# Minibinder variants against a TraR/DksA zinc finger protein

The target is a TraR/DksA C4-type zinc finger protein from Actinomycetes.

Target sequence: MQDAPQEPARADVERHLADRCEQAAALETSLAADLDAIIRSSVGANADDEHDPEGSTIAFERAQVQALLEQARARRAELSRAMERVRDGSYGTCVSCGQQIAGERLEARPSVPTCIRCAR

Starting binder: SQTLRIMIGGLEDQIANKQRIVDRVKKAGDDSEDYKDLKETLKFKKRVLKKAKKIYNDPNASSQEILLIMNFAAAAIEPGGYKEFKDSEWLDR

This is the structural model for those sequences.
Amino acid sequence: MQDAPQEPARADVERHLADRCEQAAALETSLAADLDAIIRSSVGANADDEHDPEGSTIAFERAQVQALLEQARARRAELSRAMERVRDGSYGTCVSCGQQIAGERLEARPSVPTCIRCAR
Amino acid sequence: SQTLRIMIGGLEDQIANKQRIVDRVKKAGDDSEDYKDLKETLKFKKRVLKKAKKIYNDPNASSQEILLIMNFAAAAIEPGGYKEFKDSEWLDR
């Protein structure tokens, strides 16, 4: 057994990141469906409510759902990049300064690419 | 809402995982800054989960309530998002 980063620790980290990535993807899919439903509902409502004040409520709802969707996409991308770092052996090394990221930081924020000093 | 149900499931999984870490860290007596942050985010996730389940199970919940709790849940799922929402009194009602 070498003192290098442990193989079980890498497998555990990758599984955890994959689970969170799956969650982000499921959320992304569901939010995309919500956005589509809002858009379809707006088209139907235009037949009766084209000049209705409810138009501003629908626009607000659409904007909020779109923001949530963008957040889910960004999270999925961050998790994917973290998994790439696990696979290429650079996980745990700060992408900015090259120092090791504290283990407790990675446990708390598994996808973080930088040490606490560089994250400022 | 299907989205809220997905968010609830995700929060439950994250809470179970983070609770296991917090329990191990507590037993070891480790109080590093990152573990303090983990404990704070776990506390926030639990507050959000409780409110989300209440709204999800409320047949009279408005679309605005559902959207609001979805914003809290998204913040709870993301590591850095809770700071804008952590002092909300609405979560505790």

All structures here are computer models, and every effect on binding is predicted from them rather than measured.

Trial 1. The starting binder, as first incumbent, takes R to Y at position 24, in helix 1, where the arginine forms a salt bridge with target E107. Predicted binding is reduced. The tyrosine finds no lasting partner, probably because a neutral ring cannot replace the charge pairing.

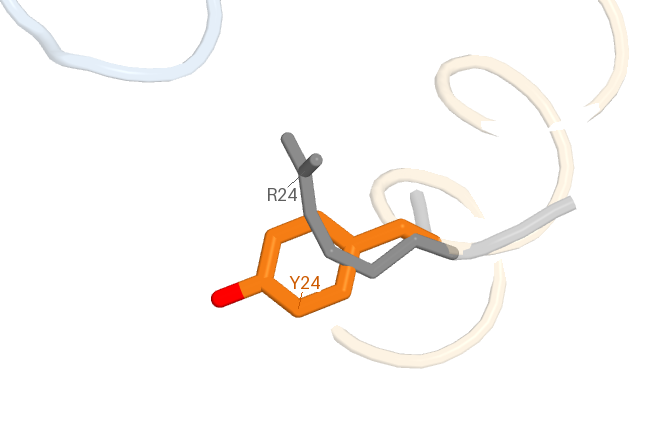
R to Y at position 24, with the old side chain gray, the new one orange and target residues, where drawn, blue. These views use one predicted model apiece and draw its polar contacts as dashes; only those that persist from model to model count as bonds in the text.

Trial 2. D to E at position 34 lengthens a helix 2 side chain that lies against target R105 and pairs with its charge. Predicted binding is essentially unchanged, and the incumbent stays. The glutamate rests on target E104 instead, suggesting that this particular salt bridge is dispensable.

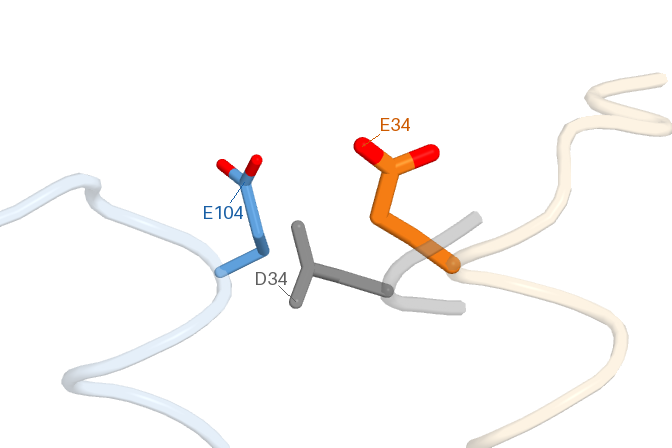
D to E at position 34, beside target E104.

Trial 3. M to E at position 70 replaces a helix 3 methionine that sits against target L68. The substitution is predicted to weaken binding sharply. No reliable bound arrangement emerges, plausibly because a charge is costly to bury against leucine.

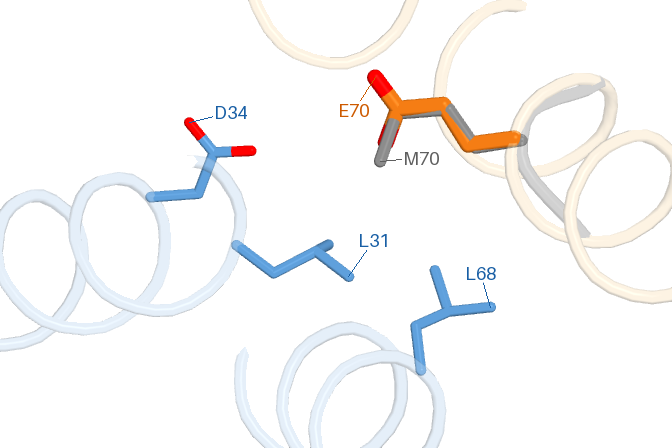
M to E at position 70, overlaid on the incumbent's pose near target L31, D34 and L68.

Trial 4. Q to M at position 14 comes with L to Q at position 67. Binder Q14 grazes target R20 and Q23, while L67, in helix 3, leans on target E61 and Q64. The pair underperforms badly in silico and cannot be placed with confidence. Losing the leucine's nonpolar contact is a likely cause, though neither substitution is tested alone.

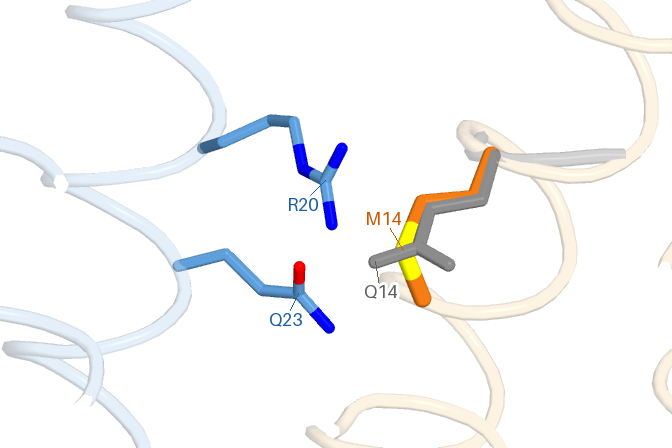
Q to M at position 14, overlaid on the incumbent's pose near target R20 and Q23.

Trial 5. T to M at position 3 alters the start of helix 1, where threonine hydrogen-bonds to target S30 and D34 and touches target L31. Predicted binding is greatly reduced, and the binding mode becomes uncertain. Methionine lacks the hydroxyl for those bonds and may be too long for the site.

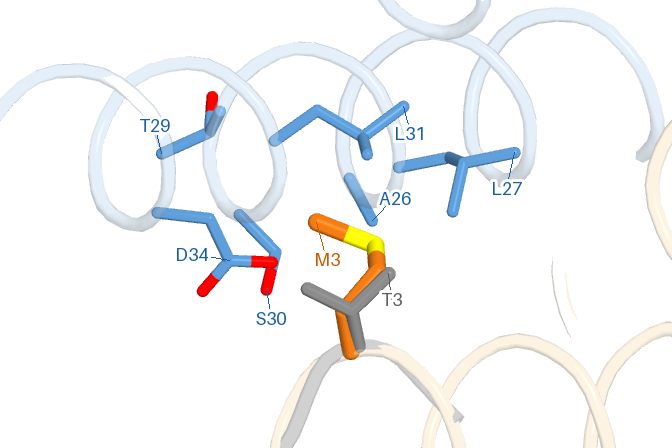
T to M at position 3, overlaid on the incumbent's pose near target L27, S30, L31 and D34.

Trial 6. T to L at position 3 replaces the same hydrogen-bonding threonine, and S to N at position 63 changes a serine that brushes target E61. Together they are predicted to weaken binding severely. Again no dependable complex forms, which fits a need for the hydroxyl, although N63 may contribute.

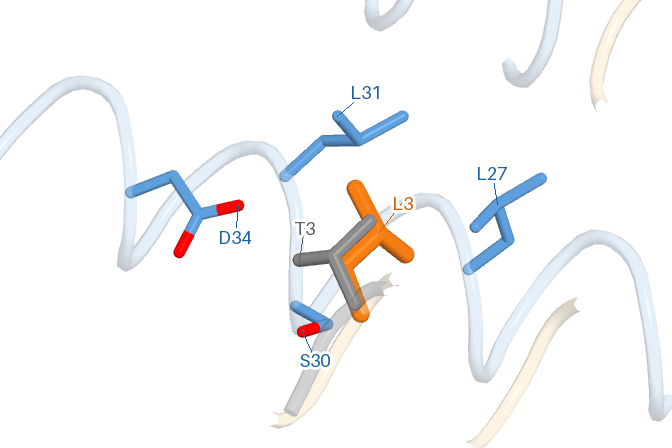
T to L at position 3, overlaid on the incumbent's pose near target L27, S30, L31 and D34.

Trial 7. D to N at position 34 neutralizes the binder's partner for target R105. The variant underperforms in silico. The asparagine only skims target E104. Since glutamate is tolerated here, negative charge seems to matter more than exact shape.

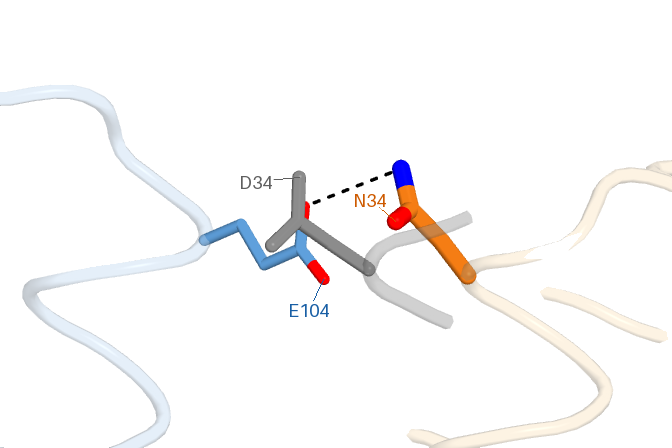
D to N at position 34, beside target E104.

Trial 8. Helix 3 takes M to Q at position 70 and N to R at position 71. The methionine rests on target L68, and the asparagine lightly touches target Q64 and L68. Predicted binding is reduced. Both new side chains make only glancing contact, and binder L67 leaves target Q64. As in trial 3, a polar residue at 70 probably suits the target leucine poorly, though its effect is not isolated here.

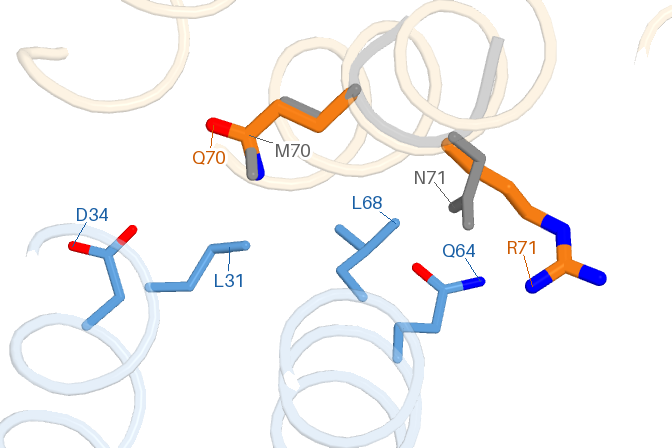
M to Q at position 70 and N to R at position 71, with target L31, D34, Q64 and L68.

Trial 9. N to A at position 17 shortens a side chain lying against target H16, while A to Q at position 74 extends one that scarcely reaches target L68 and Q71. The combination is predicted to weaken binding. Binder Q74 settles against both and hydrogen-bonds to the L68 backbone, and binder S63 gains a bond to target E61, but A17 has no stable contact. The loss at 17 may outweigh these gains, or the glutamine may carry its own cost.

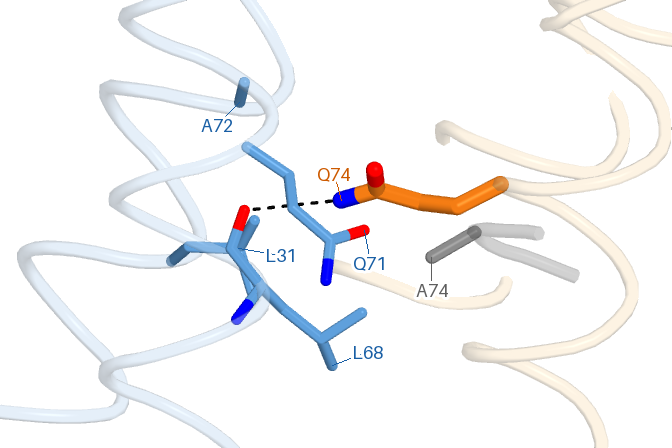
A to Q at position 74, among target L31, L68, Q71 and A72.

Trial 10. E to V at position 78 changes a binder loop residue that forms a salt bridge with target R75. Predicted binding falls steeply, with no trustworthy placement of the binder. A nonpolar, branched residue probably suits neither the nearby arginine nor the loop.

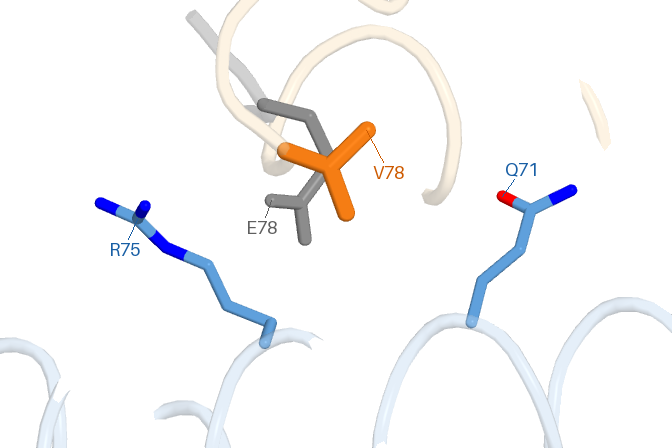
E to V at position 78, with target Q71 and R75.

Trial 11. G to I at position 10 adds a side chain where helix 1 hardly meets target Q23. Predicted binding is improved, and this variant replaces the starting binder as the incumbent. The isoleucine nestles against target Q23 and L27, probably filling a gap and perhaps steadying the helix. The salt bridge from binder E78 to target R75 is absent in this model, so that bond alone may not explain trial 10.

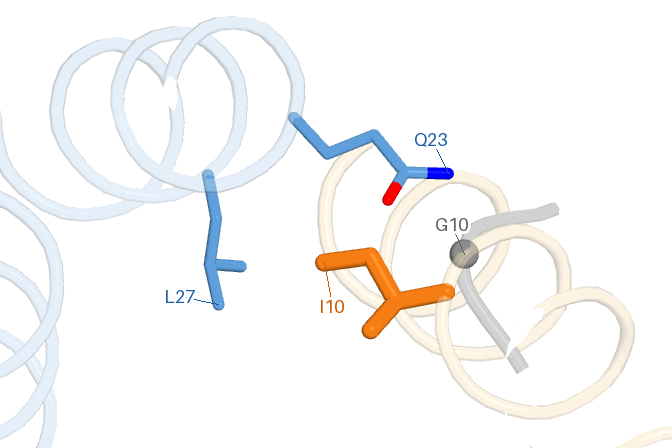
G to I at position 10, with target Q23 and L27.

Trial 12. K to L at position 18 accompanies N to R at position 71. In the incumbent, the lysine grazes target A108 and the asparagine hydrogen-bonds to target Q64. The pair outperforms in silico, and both substitutions are carried forward. The new residues keep the same contacts. Elsewhere, binder I21 reaches target E104, and binder E33 meets target I116 and forms a salt bridge with R120, while binder I6 and L67 lose target A26 and Q64, respectively. Removing the lysine's charge may help the binder settle against an arginine-rich surface, but neither substitution can be credited alone.

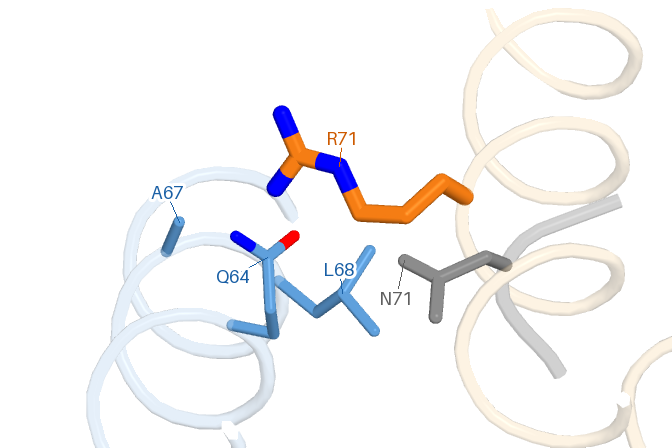
N to R at position 71, with target Q64, A67 and L68.

Trial 13. E to G at position 33 removes the side chain contacting target I116 and R120, and S to A at position 63 removes a hydroxyl bonded to target E61. Predicted binding is reduced. Neither replacement holds a contact, and binder D34 loses target A102, E104 and I116. Lost polar bonds could be responsible, as could glycine loosening helix 2.

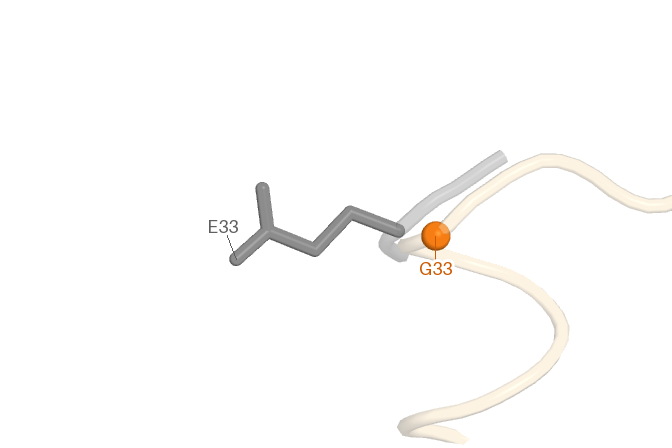
E to G at position 33, with no target residue near enough to draw.

Trial 14. R to H at position 24 is paired with D to L at position 37. The arginine forms a salt bridge with target E107, while the aspartate forms one with target R109 and touches I116. This variant underperforms in silico. Neither new residue engages the target, and the hydrogen bond from binder N17 to the target E107 backbone also goes. Charge pairing is the likely loss, consistent with trial 1, though the share due to position 37 is unknown.

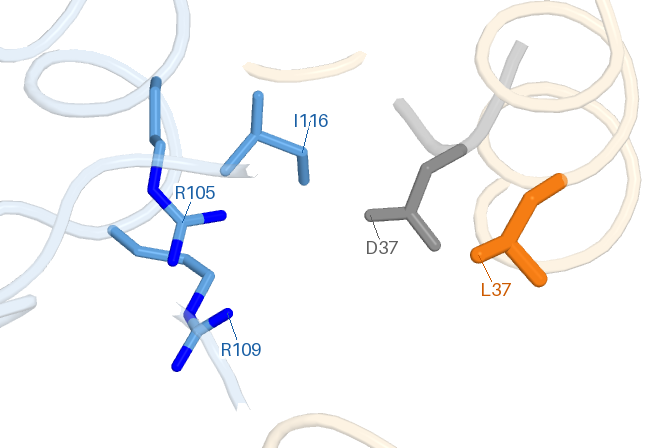
D to L at position 37, with target R105, R109 and I116.

Trial 15. D to E at position 34 is tried on the current incumbent, whose aspartate lies against target A102, I116 and the like-charged E104. Predicted binding holds about level, and the aspartate stays. Glutamate keeps those neighbors and adds target R105, while binder E78 loses its close fit against target R75. Either acid appears to serve.

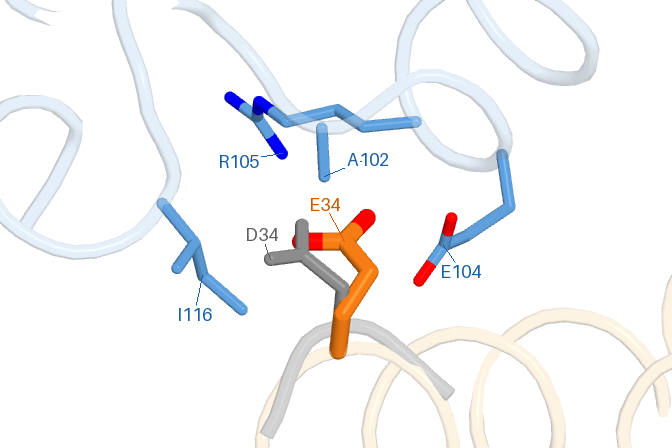
D to E at position 34, with target A102, E104, R105 and I116.

Trial 16. T to I at position 3 is combined with E to L at position 78. The threonine bonds to target S30 and D34, and the glutamate again pairs with target R75, close to the target's own E78. The substitutions are predicted to weaken binding greatly. Binder I3 still touches target S30, L31 and D34, and L78 touches target Q71 and R75, but their polar bonds are gone, as is the bridge from binder E33 to target R120. Nonpolar contact seems a poor replacement at one or both sites.

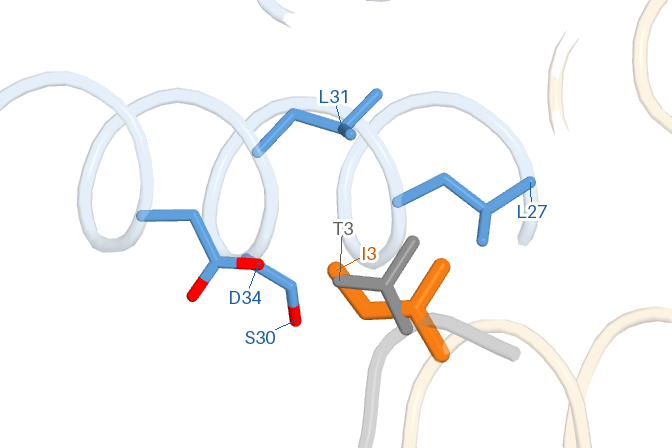
T to I at position 3, with target L27, S30, L31 and D34.

Trial 17. E to D at position 33 shortens the acid that touches target I116 and pairs with R120. There is no appreciable change in predicted binding, so the incumbent stands. The aspartate only brushes I116, the salt bridge disappears, and binder R71 loses its bond to target Q64. The contacts do not explain this tolerance.

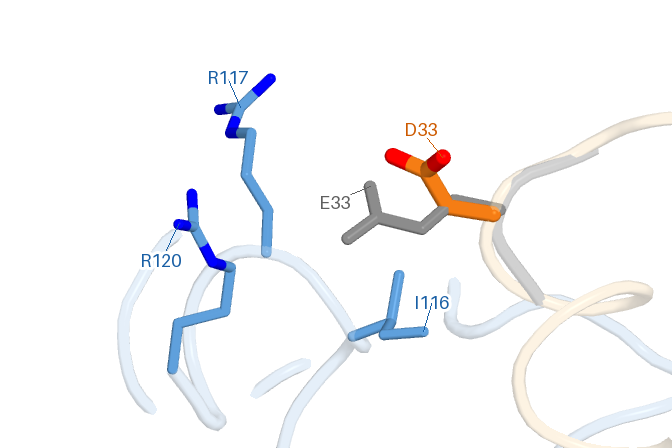
E to D at position 33, with target I116, R117 and R120.

Trial 18. Y to H at position 35 comes with P to D at position 79. The tyrosine has no persistent contact in the incumbent, while the loop proline rests on target R109 and V112. The variant performs about equally in silico and is not kept. Binder H35 skims target E104, D79 retains only target R109, and R71 loses its bond to target Q64. An acid near R109 may offset the losses.

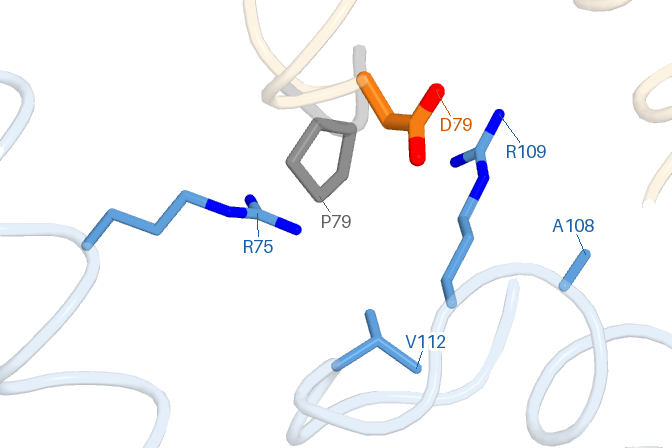
P to D at position 79, with target R75, A108, R109 and V112.

The best design overall is the incumbent from trial 12, carrying G to I at position 10, K to L at position 18 and N to R at position 71. Its predicted binding is greatly improved over the start, and its interface is modelled with confidence.

Final binder: SQTLRIMIGILEDQIANLQRIVDRVKKAGDDSEDYKDLKETLKFKKRVLKKAKKIYNDPNASSQEILLIMRFAAAAIEPGGYKEFKDSEWLDR

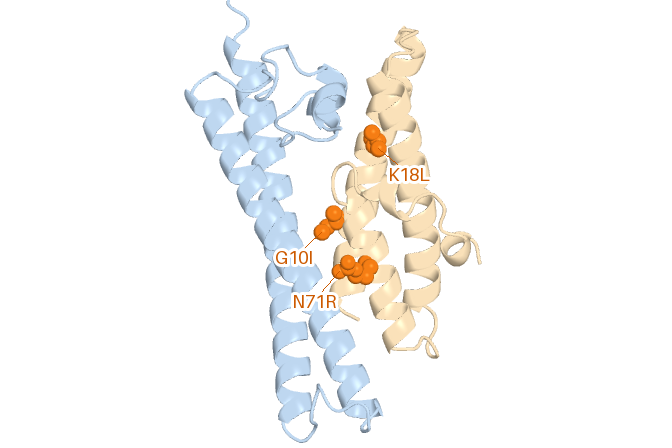
The final complex, with the target pale blue, the binder pale orange and the substituted side chains as orange spheres.

On binder helix 1, the predictions favor threonine at 3 for hydrogen bonds to target S30 and D34, a nonpolar side chain such as isoleucine at 10 joining I6 and M7 against target L27, and arginine at 24 opposite target E107. On helix 2, they favor acids at 33, 34 and 37, near target R105, R109 and R120. Either acid serves at 33 or 34, and the evidence for charge is clearest at 34.

Along helix 3 and the following loop, the models prefer methionine at 70 against target L68, glutamate at 78 near target R75 and, less certainly, leucine at 67 against target E61. Binder L18 and R71 are supported only as a pair. The predictions argue against nonpolar replacements at 3 or 78, polar ones at 70 and probably 67, and removing the charge at 24 or 34.